# A nanobody interface on a GNAT family acetyltransferase

The target is an acetyltransferase (GNAT) family protein from Micromonospora olivasterospora, or possibly one domain of it. The site is a surface of β-strands bordered by loops and part of a helix, and the binder is a 116-residue nanobody.

Target sequence: MPHERRQESALFRGQRKSIPYGGGALAGRGARPAAEDPARAADRLALWRARHADHAGRYGTWAIEVRATGVVVGTVLLKPLPGRDESVPTDDIEVGWHLHPDSWGHGYATEAARAVVARELAAGAREVWAVESPGNAPSMAVARRLGMAHVGRRTDWYGGEELEAFVLRAGG

Starting nanobody: EVQLQASGGGLVQAGGSLRLSCAASRSILGWFSLGWYRQAPGKQRELVASIIGGDITNYPDSVKGRFAISRDNAENTVYLQMNSLKPEDTAVYYCNTRLSPNIAFWGQGTQVTVSS

This is the structural model for those sequences.
């Protein structure tokens, strides 16, 4: 009986999106003129890309589709977290999810996120993060169901926004 | 902090058009999603347009073909072009952004009133 709600397992549809971490896309932000030499930003990005070359095929944004019905119920993503300076990504990897409200209560977000996180950890990642708006209780509940540890509020990412942070570490 | 300022609302005759703007306090390039929602008196807030991943747009059937969401990354602004307006489109319209799926910010609303 507990598994009947999960017989409609979600499937991912591949949706490879290039995150615009290039110098032109991020360096063109008018709010930060001369905050960083473009050549130095390009060097930092090249080093980041070299460290992440094997990950590129595993980063992405995917539709969550219920196999039994073909209905798209939401989105899951895995990508590098942007830092306080968003011109170069950090080495931290995030998982994120969002469901249409009509699709809540079936475990779809947990199922999709677990699969993506498990794949990333199996590929050698030491840890995966989830970061949440303060007060986003439904999303934090998913993070807890994934077995992630709540590490408090952090300002490391997304331009320094204060976010609730969760982490799942590979066995140690 | 992300601040969103919606504007462009007002009174318009049925069949008319309005263009709403939502100015963001930071670059919107690379954000997970951008969206417009509306709430009429006594009703729940509902999605009317979204952009996910920079190029995937979504519209409910009630506005599909009449409303168009767009963005100007250089101006950090999201737009909602509303055509063929009907009295049932009367609502307060809100813009929203998600930096990631789990991180959402909301703007203050702008009133749209469509007279018959």
């Amino acid at each position: 009986m507990p598994h009947e709600r999960r017989q409609e397992s979600a499937l991912f549809r591949g949706q490879r999106k290039s995150i615009p971490y290039g110098g032109g896309a991020l360096a063109g932000r008018g709010a930060r003129p001369a905050a960083e030499d473009p050549a130095r930003a390009a060097d930092r990005l090249a080093l980041w890309r070299a460290r992440h070359a094997d990950h590129a095929g595993r980063y992405g944004t995917w539709a969550i589709e219920v196999r039994a019905t073909g209905v798209v119920v939401g989105t899951v993503l895995l990508k590098p977290l942007p830092g306080r300076d968003e011109s170069v990504p950090t080495d931290d990897i995030e998982v994120g999810w969002h469901l249409h409200p009509d699709s809540w209560g079936h475990g779809y977000a947990t199922e999709a996120a677990r699969a993506v996180v498990a794949r990333e950890l199996a590929a050698g990642a030491r840890e995966v993060w989830a970061v949440e708006s303060p007060g986003n209780a439904p999303s934090m509940a998913v993070a807890r169901r994934l077995g992630m540890a709540h590490v408090g509020r952090r300002t490391d990412w997304y331009g320094g926004e204060e976010l609730e942070a969760f982490v799942l570490r590979a066995g140690g | 902090e992300v601040q969103l300022q919606a504007s462009g609302g007002g009174l318009v005759q049925a069949g008319g058009s309005l263009r709403l703007s939502c100015a963001a306090s930071r670059s919107i390039l690379g954000w997970f999603s951008l969206g417009w929602y509306r709430q009429a008196p006594g009703k729940q807030r509902e999605l009317v347009a979204s952009i996910i991943g920079g190029d995937i747009t979504n519209y409910p059937d009630s506005v599909k073909g009449r409303f168009a969401i767009s963005r100007d990354n250089a101006e950090n602004t999201v737009y909602l072009q509303m055509n063929s307006l009907k009295p049932e489109d009367t609502a307060v319209y809100y813009c929203n952004t998600r930096l990631s799926p789990n991180i959402a910010f909301w703007g203050q609303g702008t009133q749209v009133t469509v007279s018959s």

All structures and changes in binding described here are computed, not measured. Numbering is sequential along each chain and follows no antibody scheme. Target residues are always labelled as such; the rest belong to the nanobody. Each candidate is made from, and compared with, the best design so far, called the template.

## CDR3 and the loops beside it

The first candidate is G53L+N102M. G53, in CDR2, has no steady contact. N102, in CDR3, hydrogen-bonds to target E132, S139 and the W97 backbone, while its own backbone bonds to target S133 and N136. The predicted outcome is a gain of affinity, and the candidate becomes the template. L53 lies against target K17 and T61. M102 keeps the bonds made by its backbone and fits against target G96, W97, E132 and S139. This recess may suit a flexible nonpolar chain, although either substitution could supply the gain.

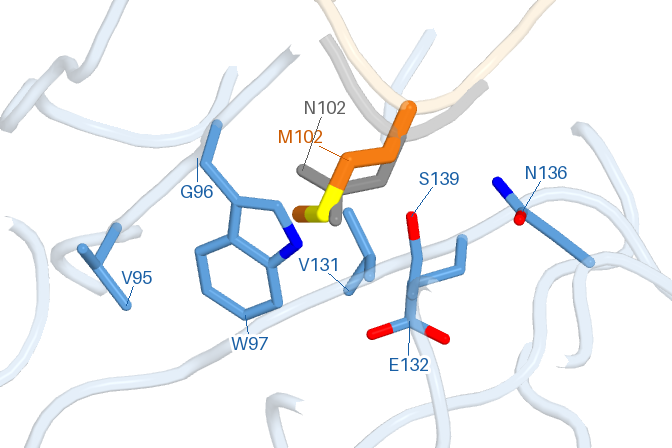
N102M near target W97, E132 and S139, with the old side chain gray, the new one orange and target residues blue. Dashes in these pictures mark polar contacts in a single prediction; the description keeps to bonds found in a majority of the models.

In G54V+P101D, the CDR2 glycine has no steady partner, whereas P101 rests on target L77, W97 and H98. The pair is predicted to weaken binding greatly. No reliable bound arrangement emerges; plausibly, a carboxylate is costly to bury where the proline ring sat.

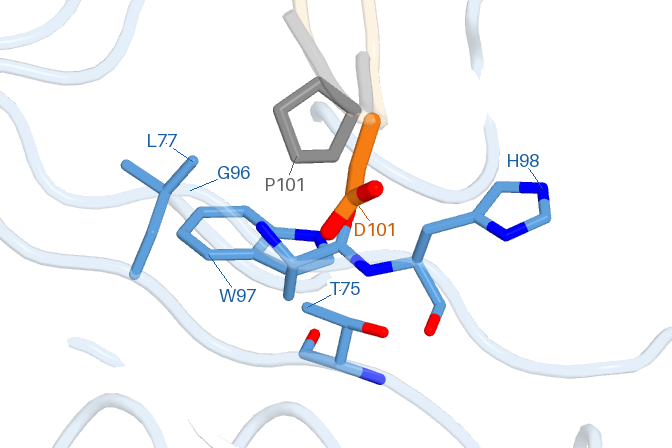
P101D overlaid on the template's pose, near target L77, W97 and H98.

L99A+I103F alters two CDR3 residues that touch target Y158, with I103 also meeting target V131, E132 and L163. Relative to the template, it probably binds far worse. A99 still reaches target Y158, F103 exchanges target V131 for S133, and L53 loses target K17. Alanine may cover too little surface, or the ring may fit poorly.

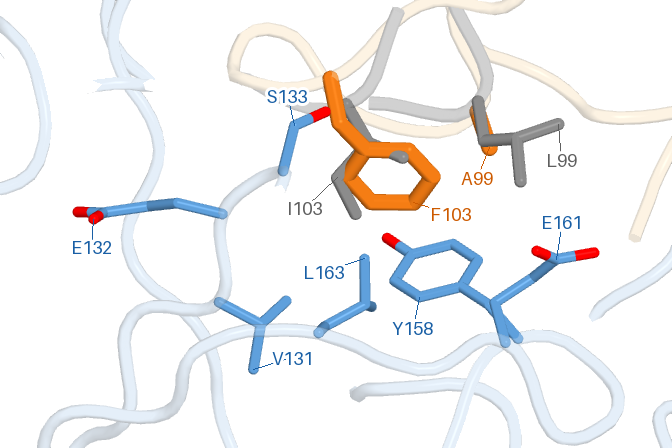
L99A+I103F near target V131, E132, Y158 and L163.

R26L+L53V replaces the CDR1 arginine that forms salt bridges with target E86 and E161, and shortens the leucine lying on target K17 and T61. Predicted binding is far worse than the template's. The nanobody cannot be placed with confidence. Loss of charge pairing is a likely cause, though valine's shorter reach may contribute.

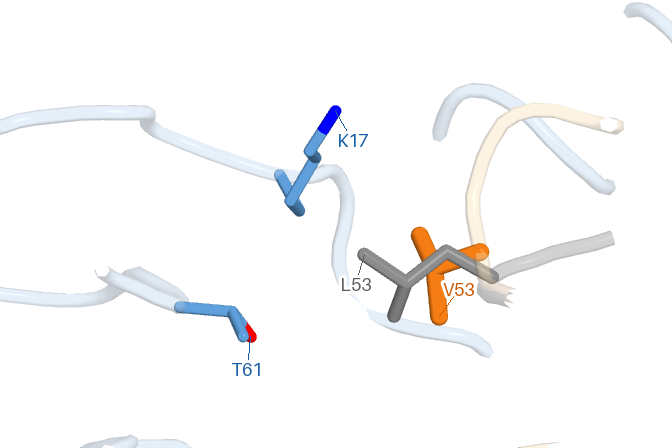
L53V overlaid on the template's pose, beside target K17 and T61.

G30F+I56G changes a CDR1 glycine that grazes target P20 and a CDR2 isoleucine without steady contact. The nanobody is expected to hold the target about as firmly, and the template stays. F30 reaches target Y21, L26, P82 and E86, but L53 leaves target K17, and hydrogen bonds from R98 to target H98 and from A104 to target S133 disappear. Gains and losses may cancel.

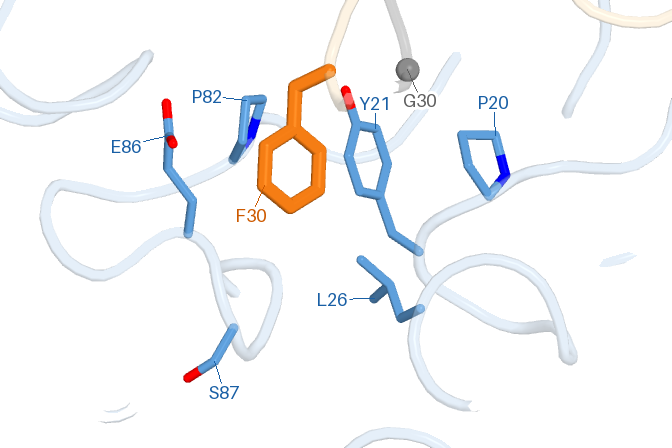
G30F near target Y21, L26, P82 and E86.

In T57K+A104E, T57 has no steady contact and A104 bonds through its backbone to target S133. The prediction is a gain of affinity, and both substitutions are carried forward. K57 finds no partner and E104 keeps the same bond, so the contacts do not explain the improvement.

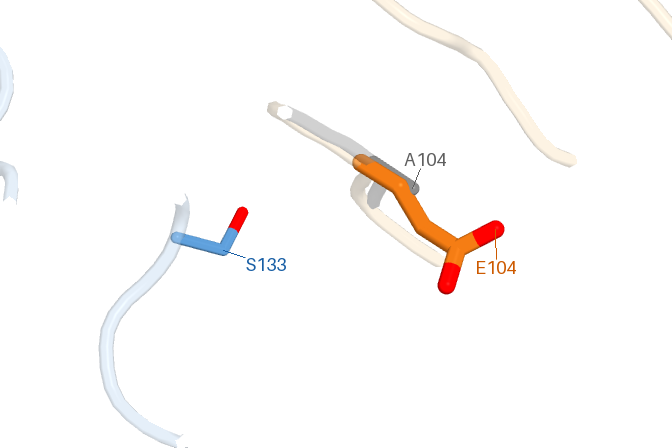
A104E beside target S133.

L99R+M102F replaces the leucine on target Y158 and the methionine against target G96, W97, A130, E132 and S139. Its computed effect is to weaken binding. R99 gains a salt bridge to target E86 and F102 reaches target V131, but the nanobody shifts: V2 and R26 lose their bonds to target E161, and R26 its bond to the target Y158 backbone. The new contacts may come at the expense of better ones.

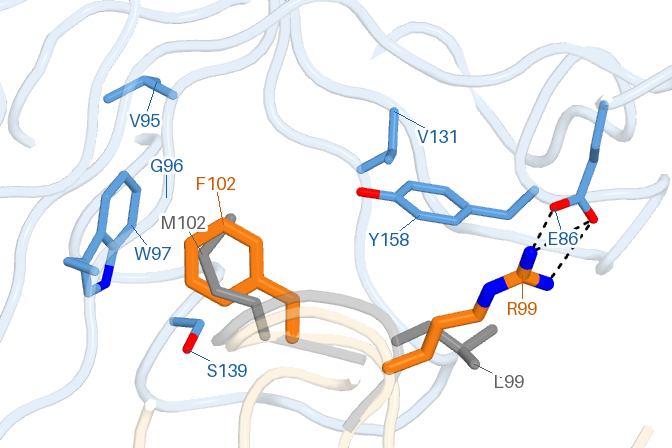
L99R+M102F near target E86, W97, V131 and Y158.

R98K+P101G changes the arginine that leans on and hydrogen-bonds to target H98, and the proline on target L77, G96, W97 and H98. It is expected to bind far worse than the template. No dependable pose results. Glycine probably loosens the loop as it removes the ring's surface, and lysine may not reproduce arginine's bonding geometry.

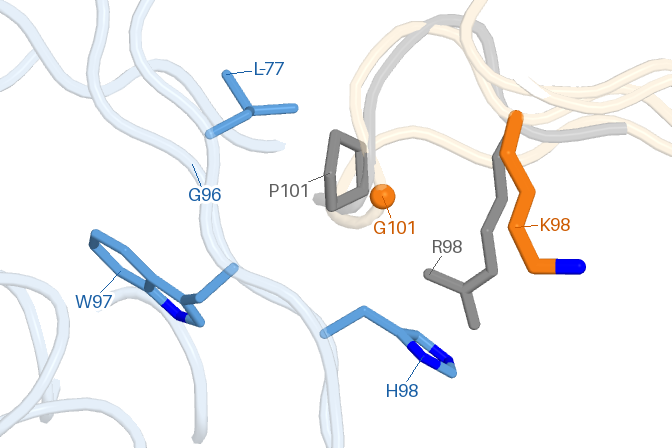
R98K+P101G near target L77, G96, W97 and H98.

## The rim formed by CDR1 and CDR2

In L29S+N58D, L29 lies against target R29, while N58 has no steady contact. Modelled binding is better than the template's, and this candidate replaces it. The pose shifts, yet neither new residue has a lasting partner, so the contacts leave the gain unexplained.

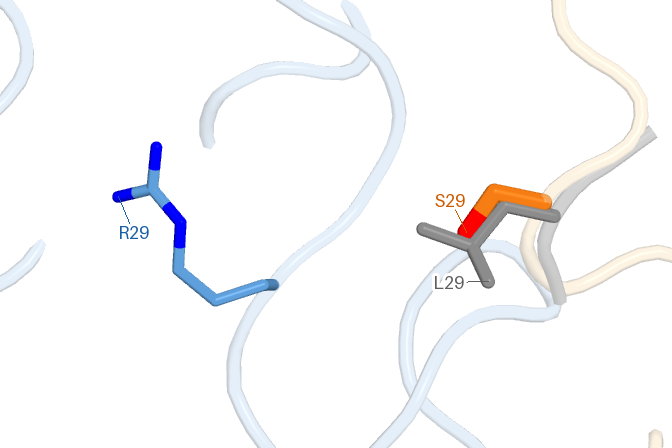
Nanobody substitution L29S beside target R29.

G30T+D55S alters a glycine that now brushes target A25 and an aspartate paired with target K17. The nanobody is predicted to hold the target more firmly, and both substitutions are kept. The salt bridge goes, but in a shifted pose T30 meets target L26 and W31 hydrogen-bonds to target E86. These CDR1 contacts may outweigh the lost ion pair.

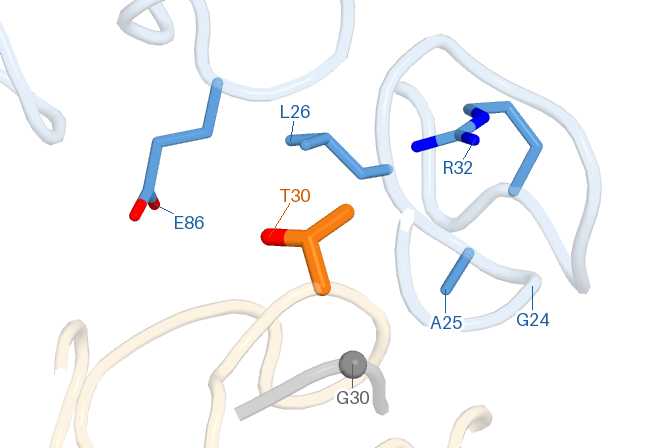
G30T near target A25, L26 and E86.

## The face over the target's strands

I56Y+P101V changes an isoleucine skimming target I19 and the proline on target L77, W97 and H98. The predicted outcome is a loss of affinity. The nanobody moves, Y56 settles on target I19, V101 trades target H98 for G96, and S100 gains hydrogen bonds to target E94 and Y158. These additions may not repay the loss of proline's backbone constraint.

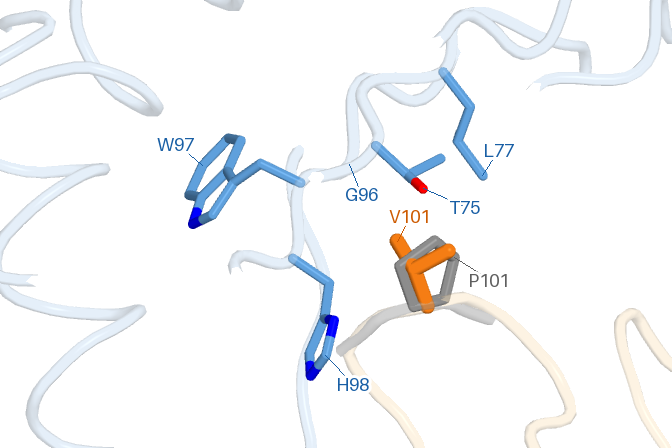
P101V near target L77, G96, W97 and H98.

L53F+P101E replaces the same proline together with the leucine now on target I19 and T61. The pair is computed to weaken binding greatly. In an altered pose, F53 has no steady contact, while E101 lies on target L77 and H98 and hydrogen-bonds to target T75. That bond probably compensates poorly for a partly buried charge and the lost leucine packing.

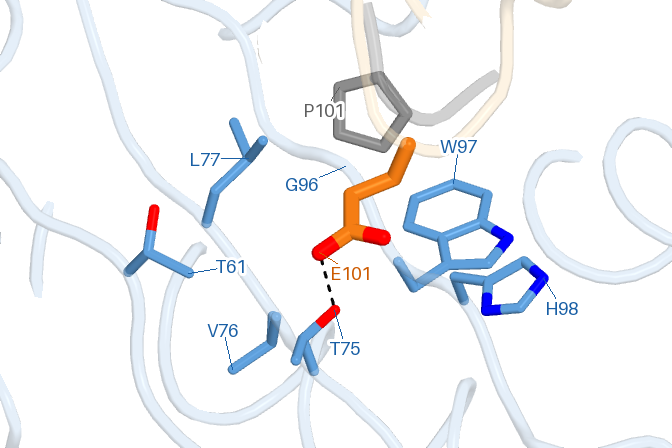
P101E near target T75, L77, W97 and H98.

S29I+L53F combines that leucine substitution with one at a serine that just reaches target A25. Relative to the template, it probably binds far worse. The pose shifts, I29 only grazes target P20, and F53 touches target K17 and T61 but not I19. Both candidates containing F53 fare badly, suggesting that the ring fits poorly, although neither isolates it.

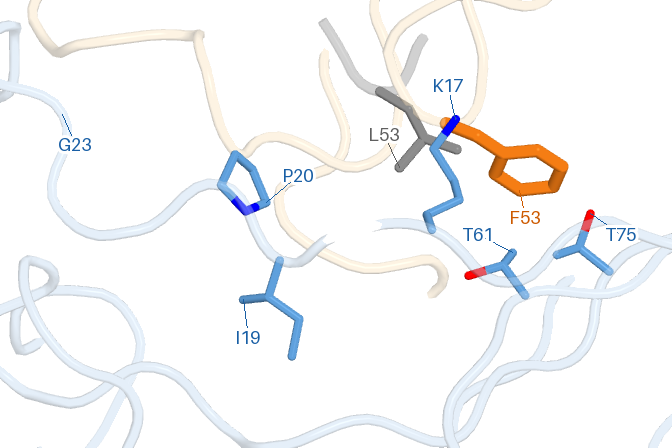
L53F near target K17, I19 and T61.

In T30I+S100P, T30 rests on target L26 and S100 on target Y158. Expected binding is far worse than the template's. The placement is uncertain, so new contacts cannot be assigned. A second proline directly before P101 may distort CDR3.

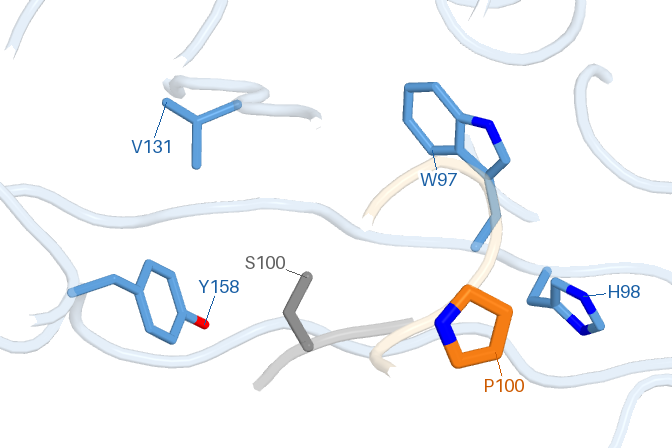
S100P overlaid on the template's pose, near target W97, H98 and Y158.

L99I+S100K changes two neighbours that both lean on target Y158. The nanobody is predicted to hold the target much less firmly. Again no trustworthy pose emerges. Lysine may be too long for the serine's space, or isoleucine's branch near the backbone may disturb the loop.

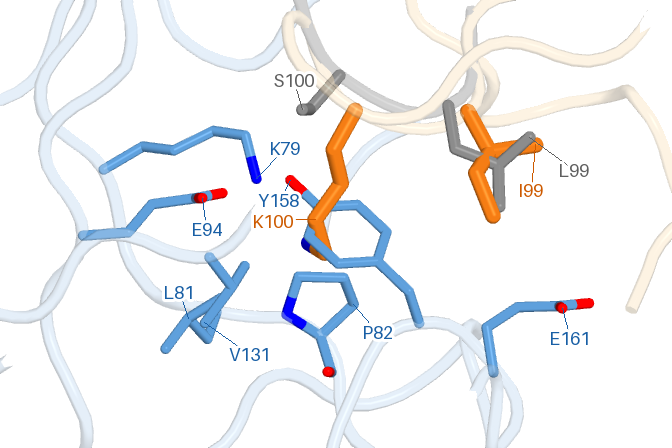
L99I+S100K overlaid on the template's pose, near target K79, E94 and Y158.

P101Y+E104L replaces the proline on target L77, W97 and H98 and the glutamate whose backbone bonds to target S133. The prediction is a large loss of affinity. Y101 keeps the proline's partners, adds target V76 and hydrogen-bonds to target T75. However, the nanobody shifts: L104 scarcely reaches target S133, and W31, L53 and R98 lose contacts with target E86, T61 and H98, respectively. The large ring may lever the surrounding interface apart.

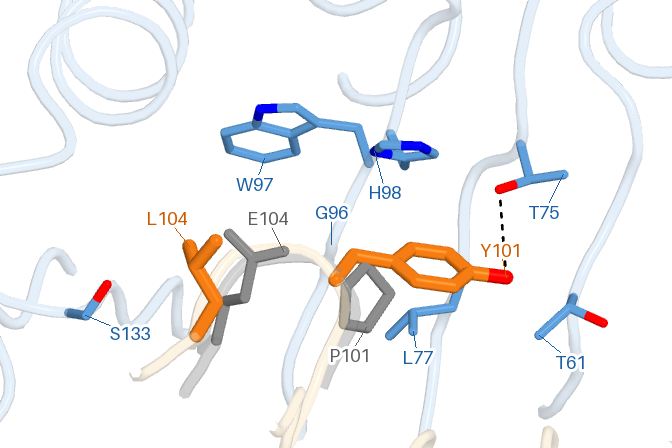
P101Y+E104L near target T75, L77, W97 and S133.

## The acidic loops of the target

In W31Y+F105H, W31 hydrogen-bonds to target E86 and F105 lies along target E161. The modelled effect is to weaken binding. As the pose shifts, H105 hydrogen-bonds to target E161 and L99 also touches it, but Y31 has no steady contact. Tyrosine apparently cannot stand in for the tryptophan's ring NH, though losing the phenylalanine may also matter.

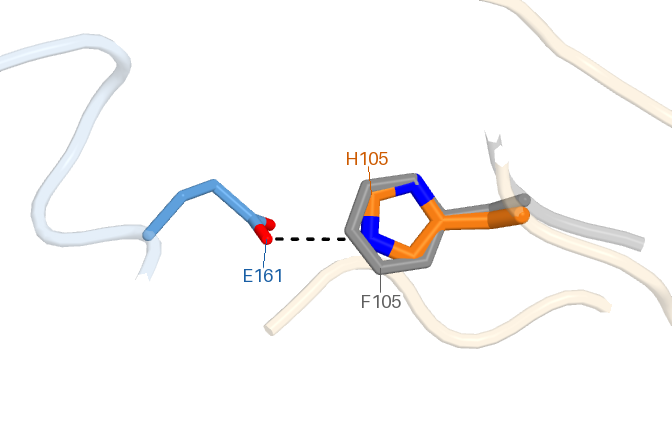
F105H beside target E161.

L99R+M102F recurs on the current template, where L99 touches target Y158 and M102 meets target G96, W97, E132 and S139. It is predicted to bind far worse. R99 again pairs with target E86, the nanobody shifts, and V2 and R26 lose the same bonds as before. The repetition suggests that the added arginine competes with R26, or that the rigid ring displaces the loop.

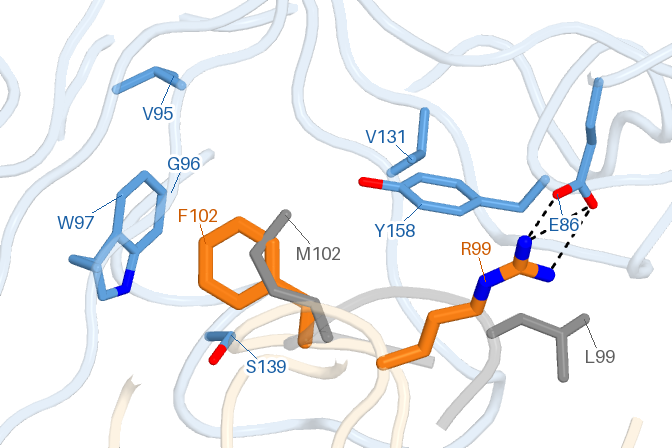
L99R+M102F among target E86, G96, W97, S139 and Y158.

## The interface as a whole

The best design carries L29S+G30T+G53L+D55S+T57K+N58D+N102M+A104E. It is predicted to bind far better than the starting nanobody, and its interface is modelled with confidence.

Final sequence: EVQLQASGGGLVQAGGSLRLSCAASRSISTWFSLGWYRQAPGKQRELVASIILGSIKDYPDSVKGRFAISRDNAENTVYLQMNSLKPEDTAVYYCNTRLSPMIEFWGQGTQVTVSS

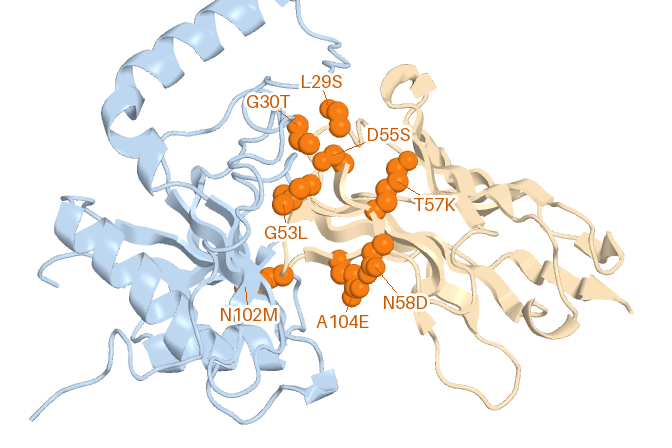
The final complex, with the target pale blue, the nanobody pale orange and side chains that differ from the start as orange spheres.

Because the substitutions come in pairs, preferences at single positions remain inferences. The predictions favor an interface carried by a closely fitted CDR3: arginine at 98 against target H98, leucine at 99 and a small serine at 100 on target Y158, and proline at 101 over target L77 and W97. They favor flexible, nonpolar methionine at 102 between target W97 and S139, aliphatic isoleucine at 103 by target L163, and backbone hydrogen bonds to target S133 and N136.

Around this core, they favor a positive R26 between target E86 and E161, a tryptophan donor at 31, phenylalanine at 105, and moderately sized T30 and L53 on target L26 and I19, respectively. They disfavor replacing P101, whether by charged, aromatic, branched or minimal residues, and introducing phenylalanine at 53, 102 or 103. Above all, they disfavor new contacts gained by disturbing the seating of CDR3 or the bonds of R26.